Scientist: The site on this target centres on a phenylalanine that sits on a helix and offers a broad, greasy aromatic face. The target is 4a-hydroxytetrahydrobiopterin dehydratase from Alphaproteobacteria, and the binder is a nanobody. Here are both starting sequences, numbered straight along each chain.

Target: MNEKLLSYFLENNWEVRSDNKTALKVFKFKDFKCAFSWMILLAFVSENQNHHPEWKNVYNKIEVTLTTHDLGMLSERDVNLAKEMDKEFEKYIQKV

Starting nanobody: EVQLVESGGGLVQPGGSLRLSCAASGGTISNSQVGWFRQAPGKEREFVAAIDTGLRITAYADSVKGRFTISADNSKNTAYLQMNSLKPEDTAVYYCAKMDSSGRLDWGQGTLVTVSS

Predicted starting complex, target first:
Amino acid sequence: MNEKLLSYFLENNWEVRSDNKTALKVFKFKDFKCAFSWMILLAFVSENQNHHPEWKNVYNKIEVTLTTHDLGMLSERDVNLAKEMDKEFEKYIQKV
Amino acid sequence: EVQLVESGGGLVQPGGSLRLSCAASGGTISNSQVGWFRQAPGKEREFVAAIDTGLRITAYADSVKGRFTISADNSKNTAYLQMNSLKPEDTAVYYCAKMDSSGRLDWGQGTLVTVSS
């Protein structure tokens, strides 16, 4: 496990599972419209990076799980997507 | 397979406006996600805007928020990007993209927008 990779998740409120295979975070928005708007944005970003989350939307919350399926563990690709998710999320919460 | 054709690009002065069109054929844009990306010379392709055509929920990159408006006319099978208050930094090839049922993107060939005095 790359030590820098792990530190990003821990410093940015992602829960790393004890086996270091997945990283989890829940994003909470003002309302459904904001949550879905963020999800649309990140869906296009994910496809452009060719790396996709496991995620679900429940009302104003989006639960995200990241892993690199072909490796069965976390990789730099998960960190890259997590950075975009966190960066864009900050823009949504600053409007509150 | 859907085919996307962008149009409306061109040369415009700073502060000017352009409207890009993305006409779809071989499939519908109804109840789908359509977006715009752009790529300036020497830079990575970046997200600009997207719309869910069913829910009419939009998303914008921070750099274009307030200046660009994405819309869709399902009856014309066409999405639009209204670009106002254009800046030299907006100069790029603009690509339309439609998300298919598997989450992959179908891309247009792009239209060039040049913002220069």

Which residue is that phenylalanine, and what surrounds it?

Colleague: It is F44 of the target. Around it lie F32, F36, I40 and L41, with E47 and N48 at one edge and K33, K91 and K95 at others. In the starting nanobody, Q33, F37, F47, A50, M99 and L105 all rest against F44. Every structure and binding effect we discuss is a model's prediction, not an experimental finding.

Scientist: The first candidate carries the mutations A97K and R104I, both in CDR3. What do the old residues do?

Colleague: A97 only grazes the target's F44, while R104 lies against the target's E47 and forms a salt bridge with it. Together the mutations are expected to hurt badly, so the working design remains the starting one. The model no longer settles on a reliable placement, so new contacts can't be read. Losing the positive charge opposite E47 is a likely factor.

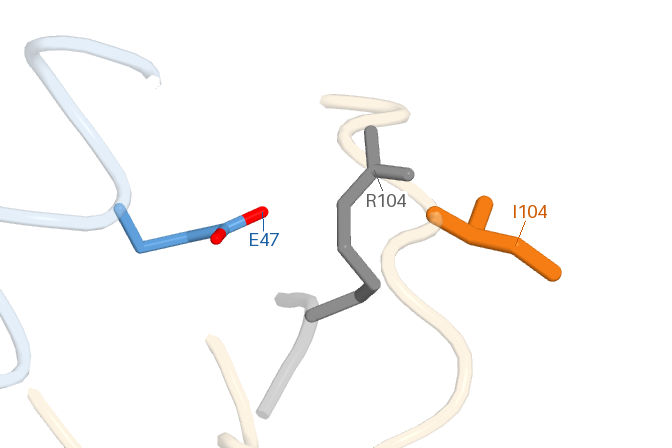
Close-up of R104I laid onto the earlier design's pose, with the old side chain gray, the new one orange and the target's E47 blue. Here and below, any dashes link polar atoms that lie close in one sampled model; the text counts only contacts that most of the models share.

Scientist: Now Q33I in CDR1 with L55V in CDR2. What is at stake?

Colleague: Q33 sits against the target's F44, and L55 against its F36. This pair is expected to hurt a great deal, and the working design is unchanged. Again the binding pose is too uncertain to list contacts. Valine is shorter than leucine, so it may cover F36 less well, but the two mutations can't be separated.

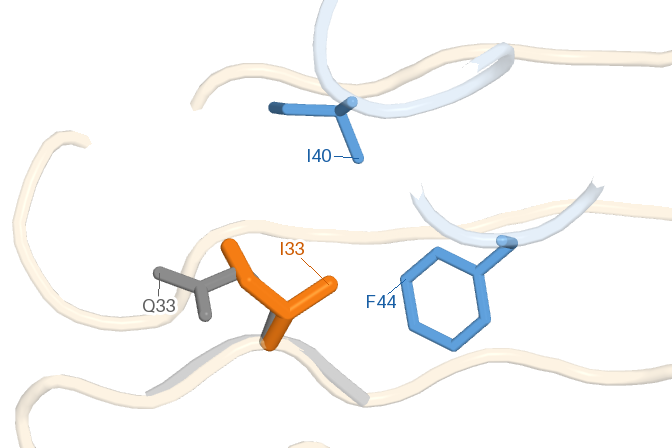
Close-up of Q33I laid onto the earlier design's pose, with the target's I40 and F44.

Scientist: Next, two CDR2 mutations, D52L and A59L. Both bring in leucine.

Colleague: D52 touches the target's F36, and A59 touches its L41. The candidate is expected to hurt severely, and we keep what we have. No dependable contacts survive in the model. One possible reason is bulk: leucine is much larger than alanine, and position 59 may lack room for it.

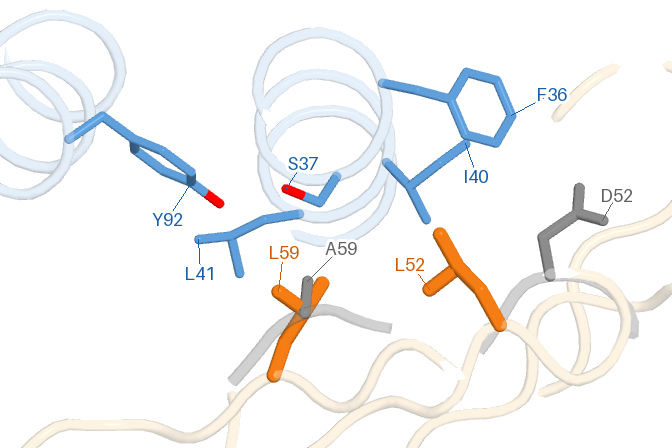
Close-up of A59L and D52L, with the target's F36, S37, I40, L41 and Y92.

Scientist: What about V34L in CDR1 with M99F in CDR3?

Colleague: V34 makes only marginal contact with the target's F44, whereas M99 rests on A43 and F44. This candidate is expected to make essentially no difference, so neither mutation is carried forward. L34 is as marginal as V34 was. F99 keeps A43 and F44 and adds E47, probably because its ring is broad, yet that extra contact brings no overall gain here.

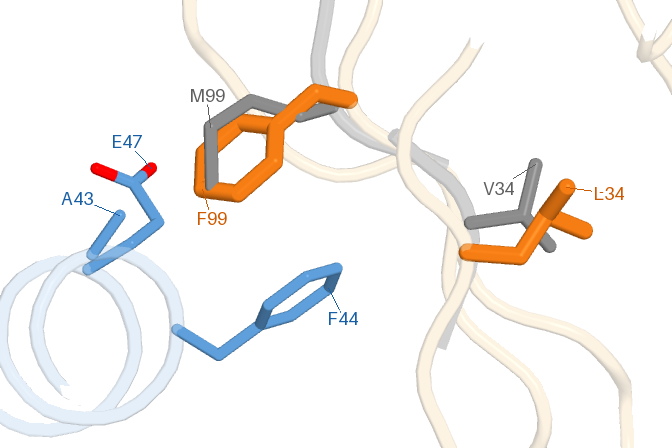
Close-up of M99F and V34L, with the target's A43, F44 and E47.

Scientist: Then A50I and I57Y, both in CDR2.

Colleague: A50 sits against the target's F44. I57 is busier, touching K33, F36, S37 and I40. The pair is expected to hurt strongly, and the working design stands. The model loses its grip on how the two proteins meet. Both new side chains are larger, so crowding is a reasonable suspicion.

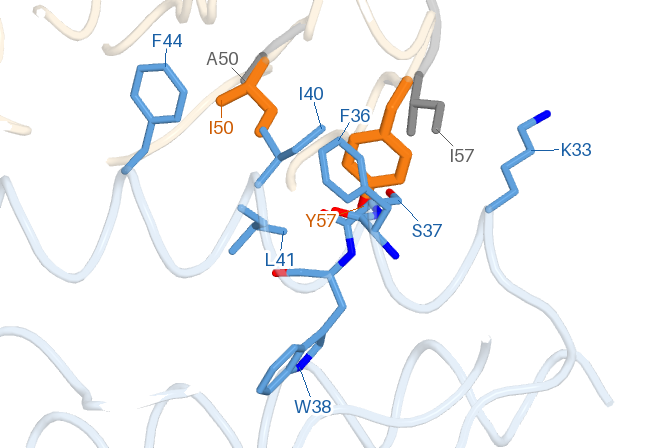
Close-up of I57Y and A50I laid onto the earlier design's pose, with the target's K33, F36, S37, W38, I40, L41 and F44.

Scientist: M99F returns, this time with L55K in CDR2. Lysine for leucine, over a phenylalanine?

Colleague: Yes, L55 lies on the target's F36, and M99 on A43 and F44. This candidate is expected to help, so both mutations enter the working design. K55 now reaches F32 as well as F36, and F99 again adds E47. Lysine's long hydrocarbon chain can plausibly cover aromatic rings while its charge stays in water. M99F gave no gain beside V34L, which hints that L55K matters, though nothing isolates it.

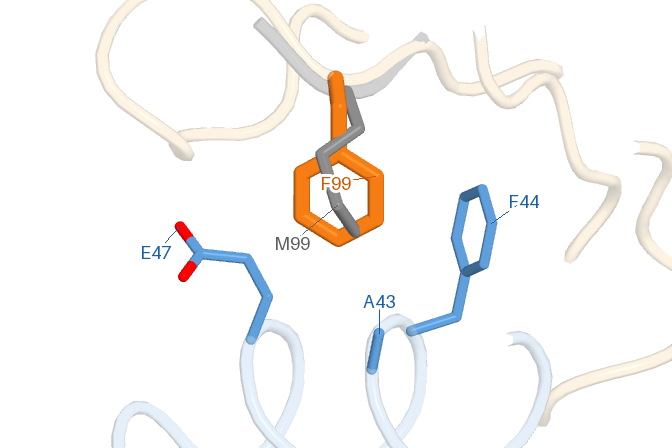
Close-up of M99F, with the target's A43, F44 and E47.

Scientist: With K55 and F99 in place, consider I57V and F99Y. Both look conservative.

Colleague: I57 still spans the target's K33, F36, S37 and I40, and F99 covers A43, F44 and E47. Small as they look, these mutations are expected to hurt badly together, and they are dropped. The predicted pose becomes unreliable. Valine is a little smaller than isoleucine, so it may fill the space among those four residues less fully.

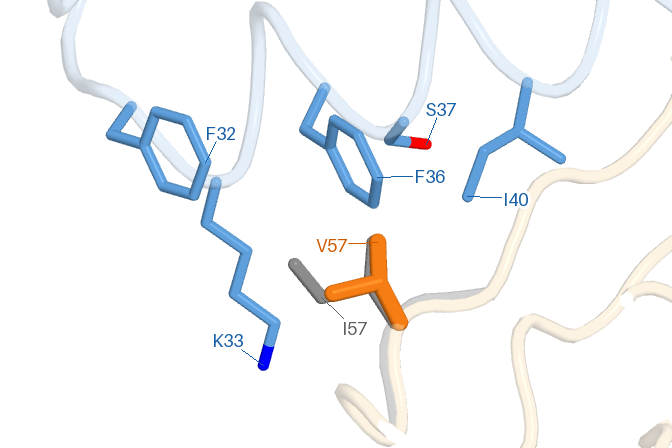
Close-up of I57V, with the target's F32, K33, F36, S37 and I40.

Scientist: How about D52I with K55L, which puts leucine back at 55?

Colleague: D52 touches the target's F36, and K55 touches F32 and F36. The swap is expected to hurt heavily, so D52 and K55 stay. The model offers no trustworthy arrangement to inspect. Both mutations trade a charged side chain for a greasy one, which may suit this edge of the site poorly.

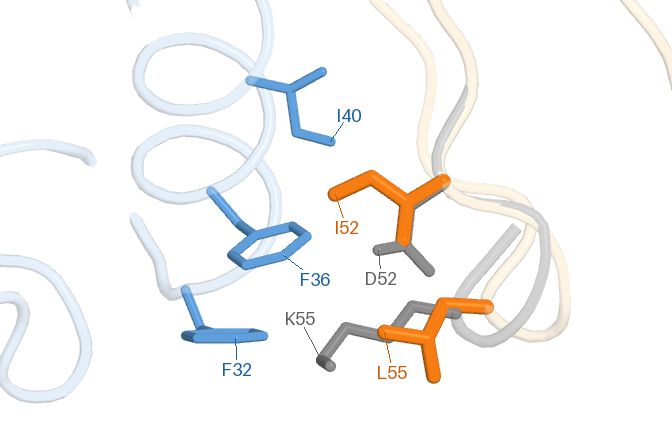
Close-up of D52I and K55L laid onto the earlier design's pose, with the target's F32, F36 and I40.

Scientist: T58S in CDR2 and G103R in CDR3?

Colleague: T58 hydrogen-bonds to the target's S37 through its backbone, and G103 just brushes E47. This candidate is expected to hurt a lot, and the working design is kept. Curiously, S58 retains the backbone bond and R103 still only brushes E47. The contacts don't explain the loss.

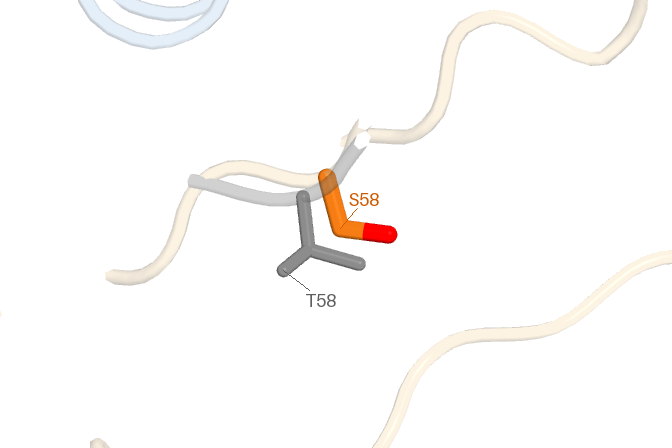
Close-up of T58S, with no target residue close enough to be drawn.

Scientist: D52N is a subtler change at 52. It comes with G103S.

Colleague: D52 rests on the target's F36, with G103 at the fringe near E47. Even so, the candidate is expected to hurt sharply, and neither mutation is kept. The interface can't be placed with any certainty. Asparagine nearly matches aspartate in size but lacks its charge, so the charge may matter at 52, unless G103S is to blame.

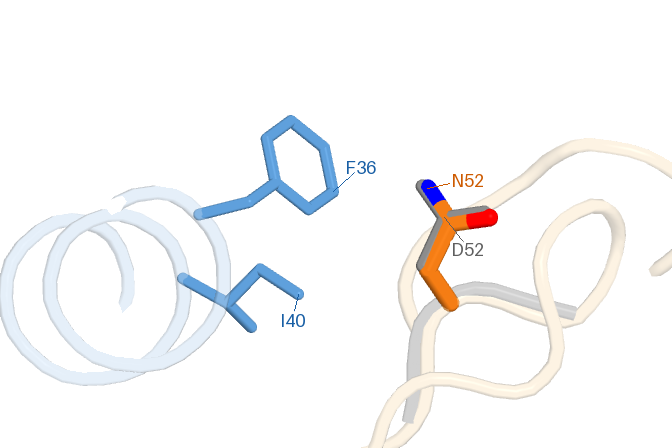
Close-up of D52N laid onto the earlier design's pose, with the target's F36 and I40.

Scientist: Could A50Y and I57L do something useful in CDR2?

Colleague: A50 faces the target's F44, and I57 sits among K33, F36, S37 and I40. The combination is expected to hurt greatly, leaving the working design alone. No clear pose emerges. Tyrosine is far bulkier than alanine and may not fit beside F44.

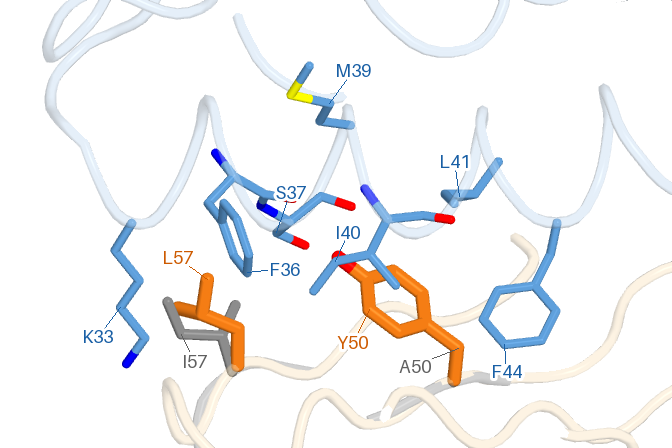
Close-up of I57L and A50Y laid onto the earlier design's pose, with the target's K33, F36, S37, M39, I40, L41 and F44.

Scientist: In CDR3, take F99N and L105E.

Colleague: F99 covers the target's A43, F44 and E47, and L105 lies on F44 and E47. Swapping both is expected to hurt profoundly, so F99 and L105 remain. The modelled complex loses definition. A glutamate at 105 would bring negative charge near the target's own E47, a likely source of repulsion.

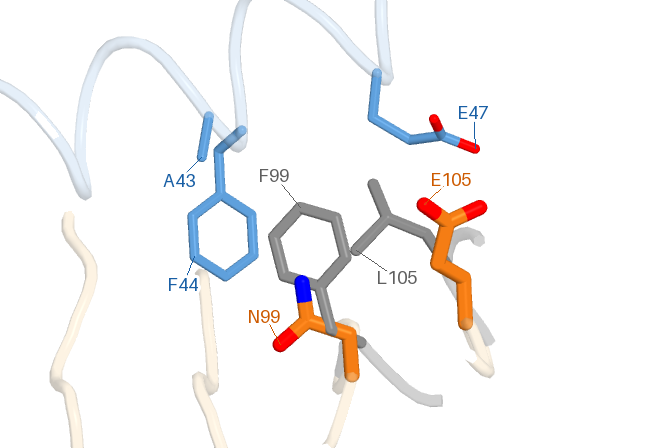
Close-up of L105E and F99N laid onto the earlier design's pose, with the target's A43, F44 and E47.

Scientist: I57Y comes up again, now with A59H.

Colleague: I57 keeps its four neighbours on the target, K33, F36, S37 and I40, while A59 touches L41. The outlook is that this candidate is expected to hurt badly, and it goes no further. Its contacts can't be read with confidence. Both replacements are larger, so crowding is again a fair guess.

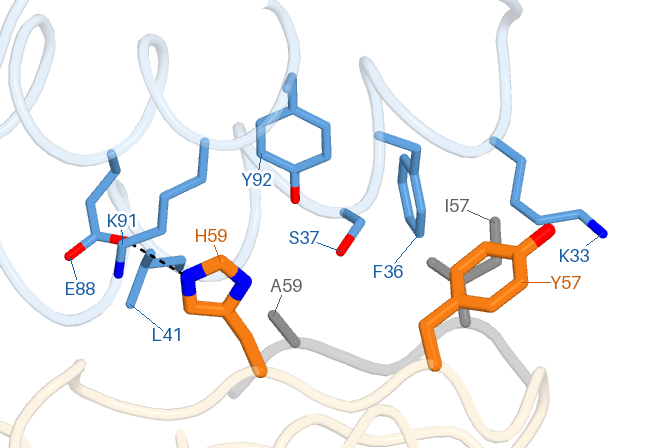
Close-up of I57Y and A59H, with the target's K33, F36, S37, L41, E88, K91 and Y92.

Scientist: Back to CDR1 with I29V and Q33M.

Colleague: I29 has no lasting contact with the target, and Q33 sits on F44. These mutations are expected to help, and both join the working design. V29 still touches nothing, but M33 reaches I40 as well as F44, and the unchanged D52 gains I40 too. Methionine's long, nonpolar side chain probably suits these greasy residues better than polar glutamine.

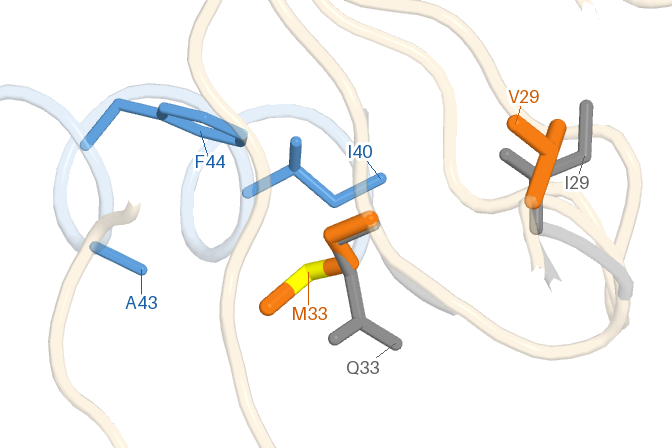
Close-up of Q33M and I29V, with the target's I40, A43 and F44.

Scientist: Next is A50F with L105K. Would lysine at 105 enjoy being near E47?

Colleague: A50 touches the target's F44. L105 covers F44 and E47, and its backbone now hydrogen-bonds to E47. Still, the pair is expected to hurt severely, and the working design holds. The model can't fix a pose. Phenylalanine at 50 is probably too large, and any attraction between K105 and E47 doesn't rescue the candidate.

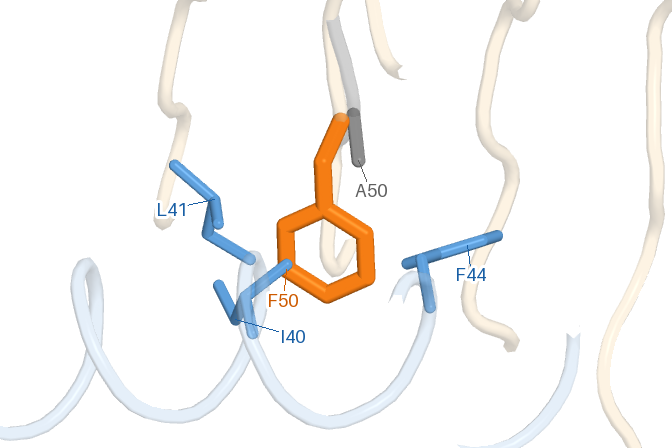
Close-up of A50F laid onto the earlier design's pose, with the target's I40, L41 and F44.

Scientist: And G35S in CDR1 with D52S in CDR2?

Colleague: G35 is barely in reach of the target's F44, and D52 rests on F36 and I40. Two serines here are expected to hurt strongly, so both positions stay as they were. The placement turns uncertain. Serine is smaller than aspartate and uncharged, which may cost contact at 52.

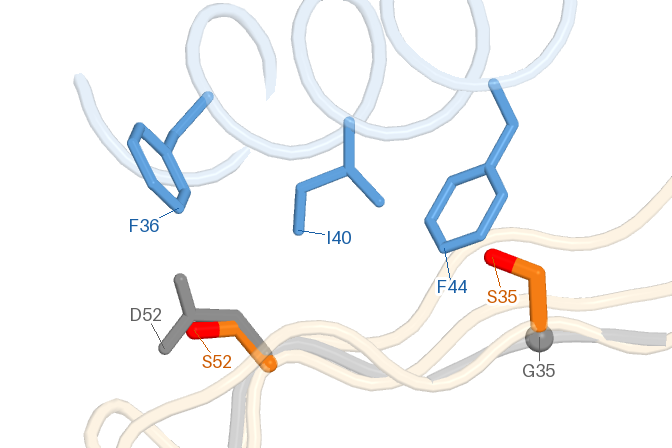
Close-up of D52S and G35S laid onto the earlier design's pose, with the target's F36, I40 and F44.

Scientist: What of S30R in CDR1 and D100N in CDR3?

Colleague: Neither S30 nor D100 has a stable contact with the target. The candidate is nonetheless expected to help, and both mutations are carried forward. R30 and N100 make no stable contact either, so the interface doesn't explain the gain.

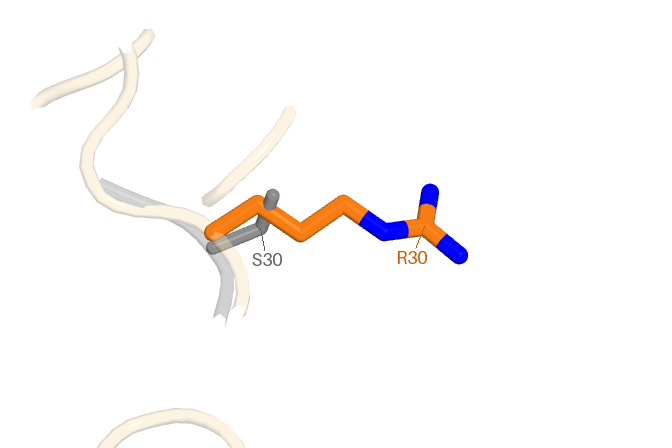
Close-up of S30R, with no target residue close enough to be drawn.

Scientist: Where does that leave the working design?

Colleague: It is the best of the series, expected to be far better than the start, with moderate confidence in its interface. It carries I29V, S30R, Q33M, L55K, M99F and D100N.

Final nanobody: EVQLVESGGGLVQPGGSLRLSCAASGGTVRNSMVGWFRQAPGKEREFVAAIDTGKRITAYADSVKGRFTISADNSKNTAYLQMNSLKPEDTAVYYCAKFNSSGRLDWGQGTLVTVSS

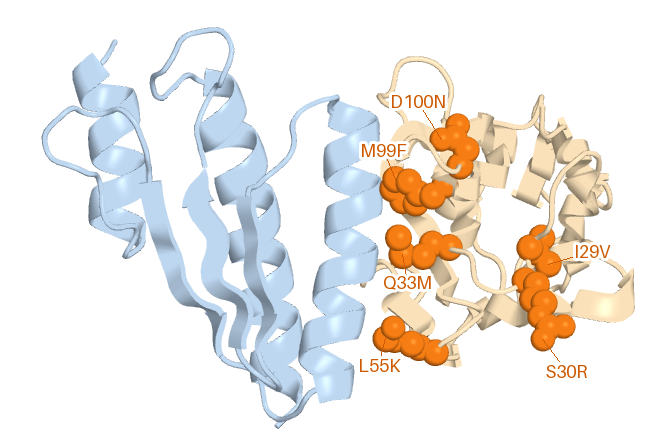
The whole final complex, with the target pale blue, the binder pale orange and the side chains that differ from the start as orange spheres.

Scientist: So what does this target want from a binder?

Colleague: The predictions favor a greasy centre over F44 with charges placed around it. M33, F47, F99 and L105 supply nonpolar cover, and a nonpolar residue at 33 isn't enough by itself, since Q33I failed alongside L55V. Position 50 is best left as small alanine: isoleucine, tyrosine and phenylalanine all sat in losing pairs. The same goes for A59, where leucine and histidine did.

Scientist: And the rest of CDR2?

Colleague: Keep I57, because valine, leucine and tyrosine all came with losses. Keep D52 too, as leucine, isoleucine, asparagine and serine did no better. K55 looks useful over F32 and F36. Every one of those candidates changed two positions, so these are leanings, not proofs.

Scientist: What about the charged edges?

Colleague: R104 pairs with the target's E47, and D62 with its K95, so the predictions favor keeping both. Avoid negative charge at 105, near E47, though lysine there fared no better. K65 sits close to the target's K95 with the same charge, a possible weak spot that no candidate tests.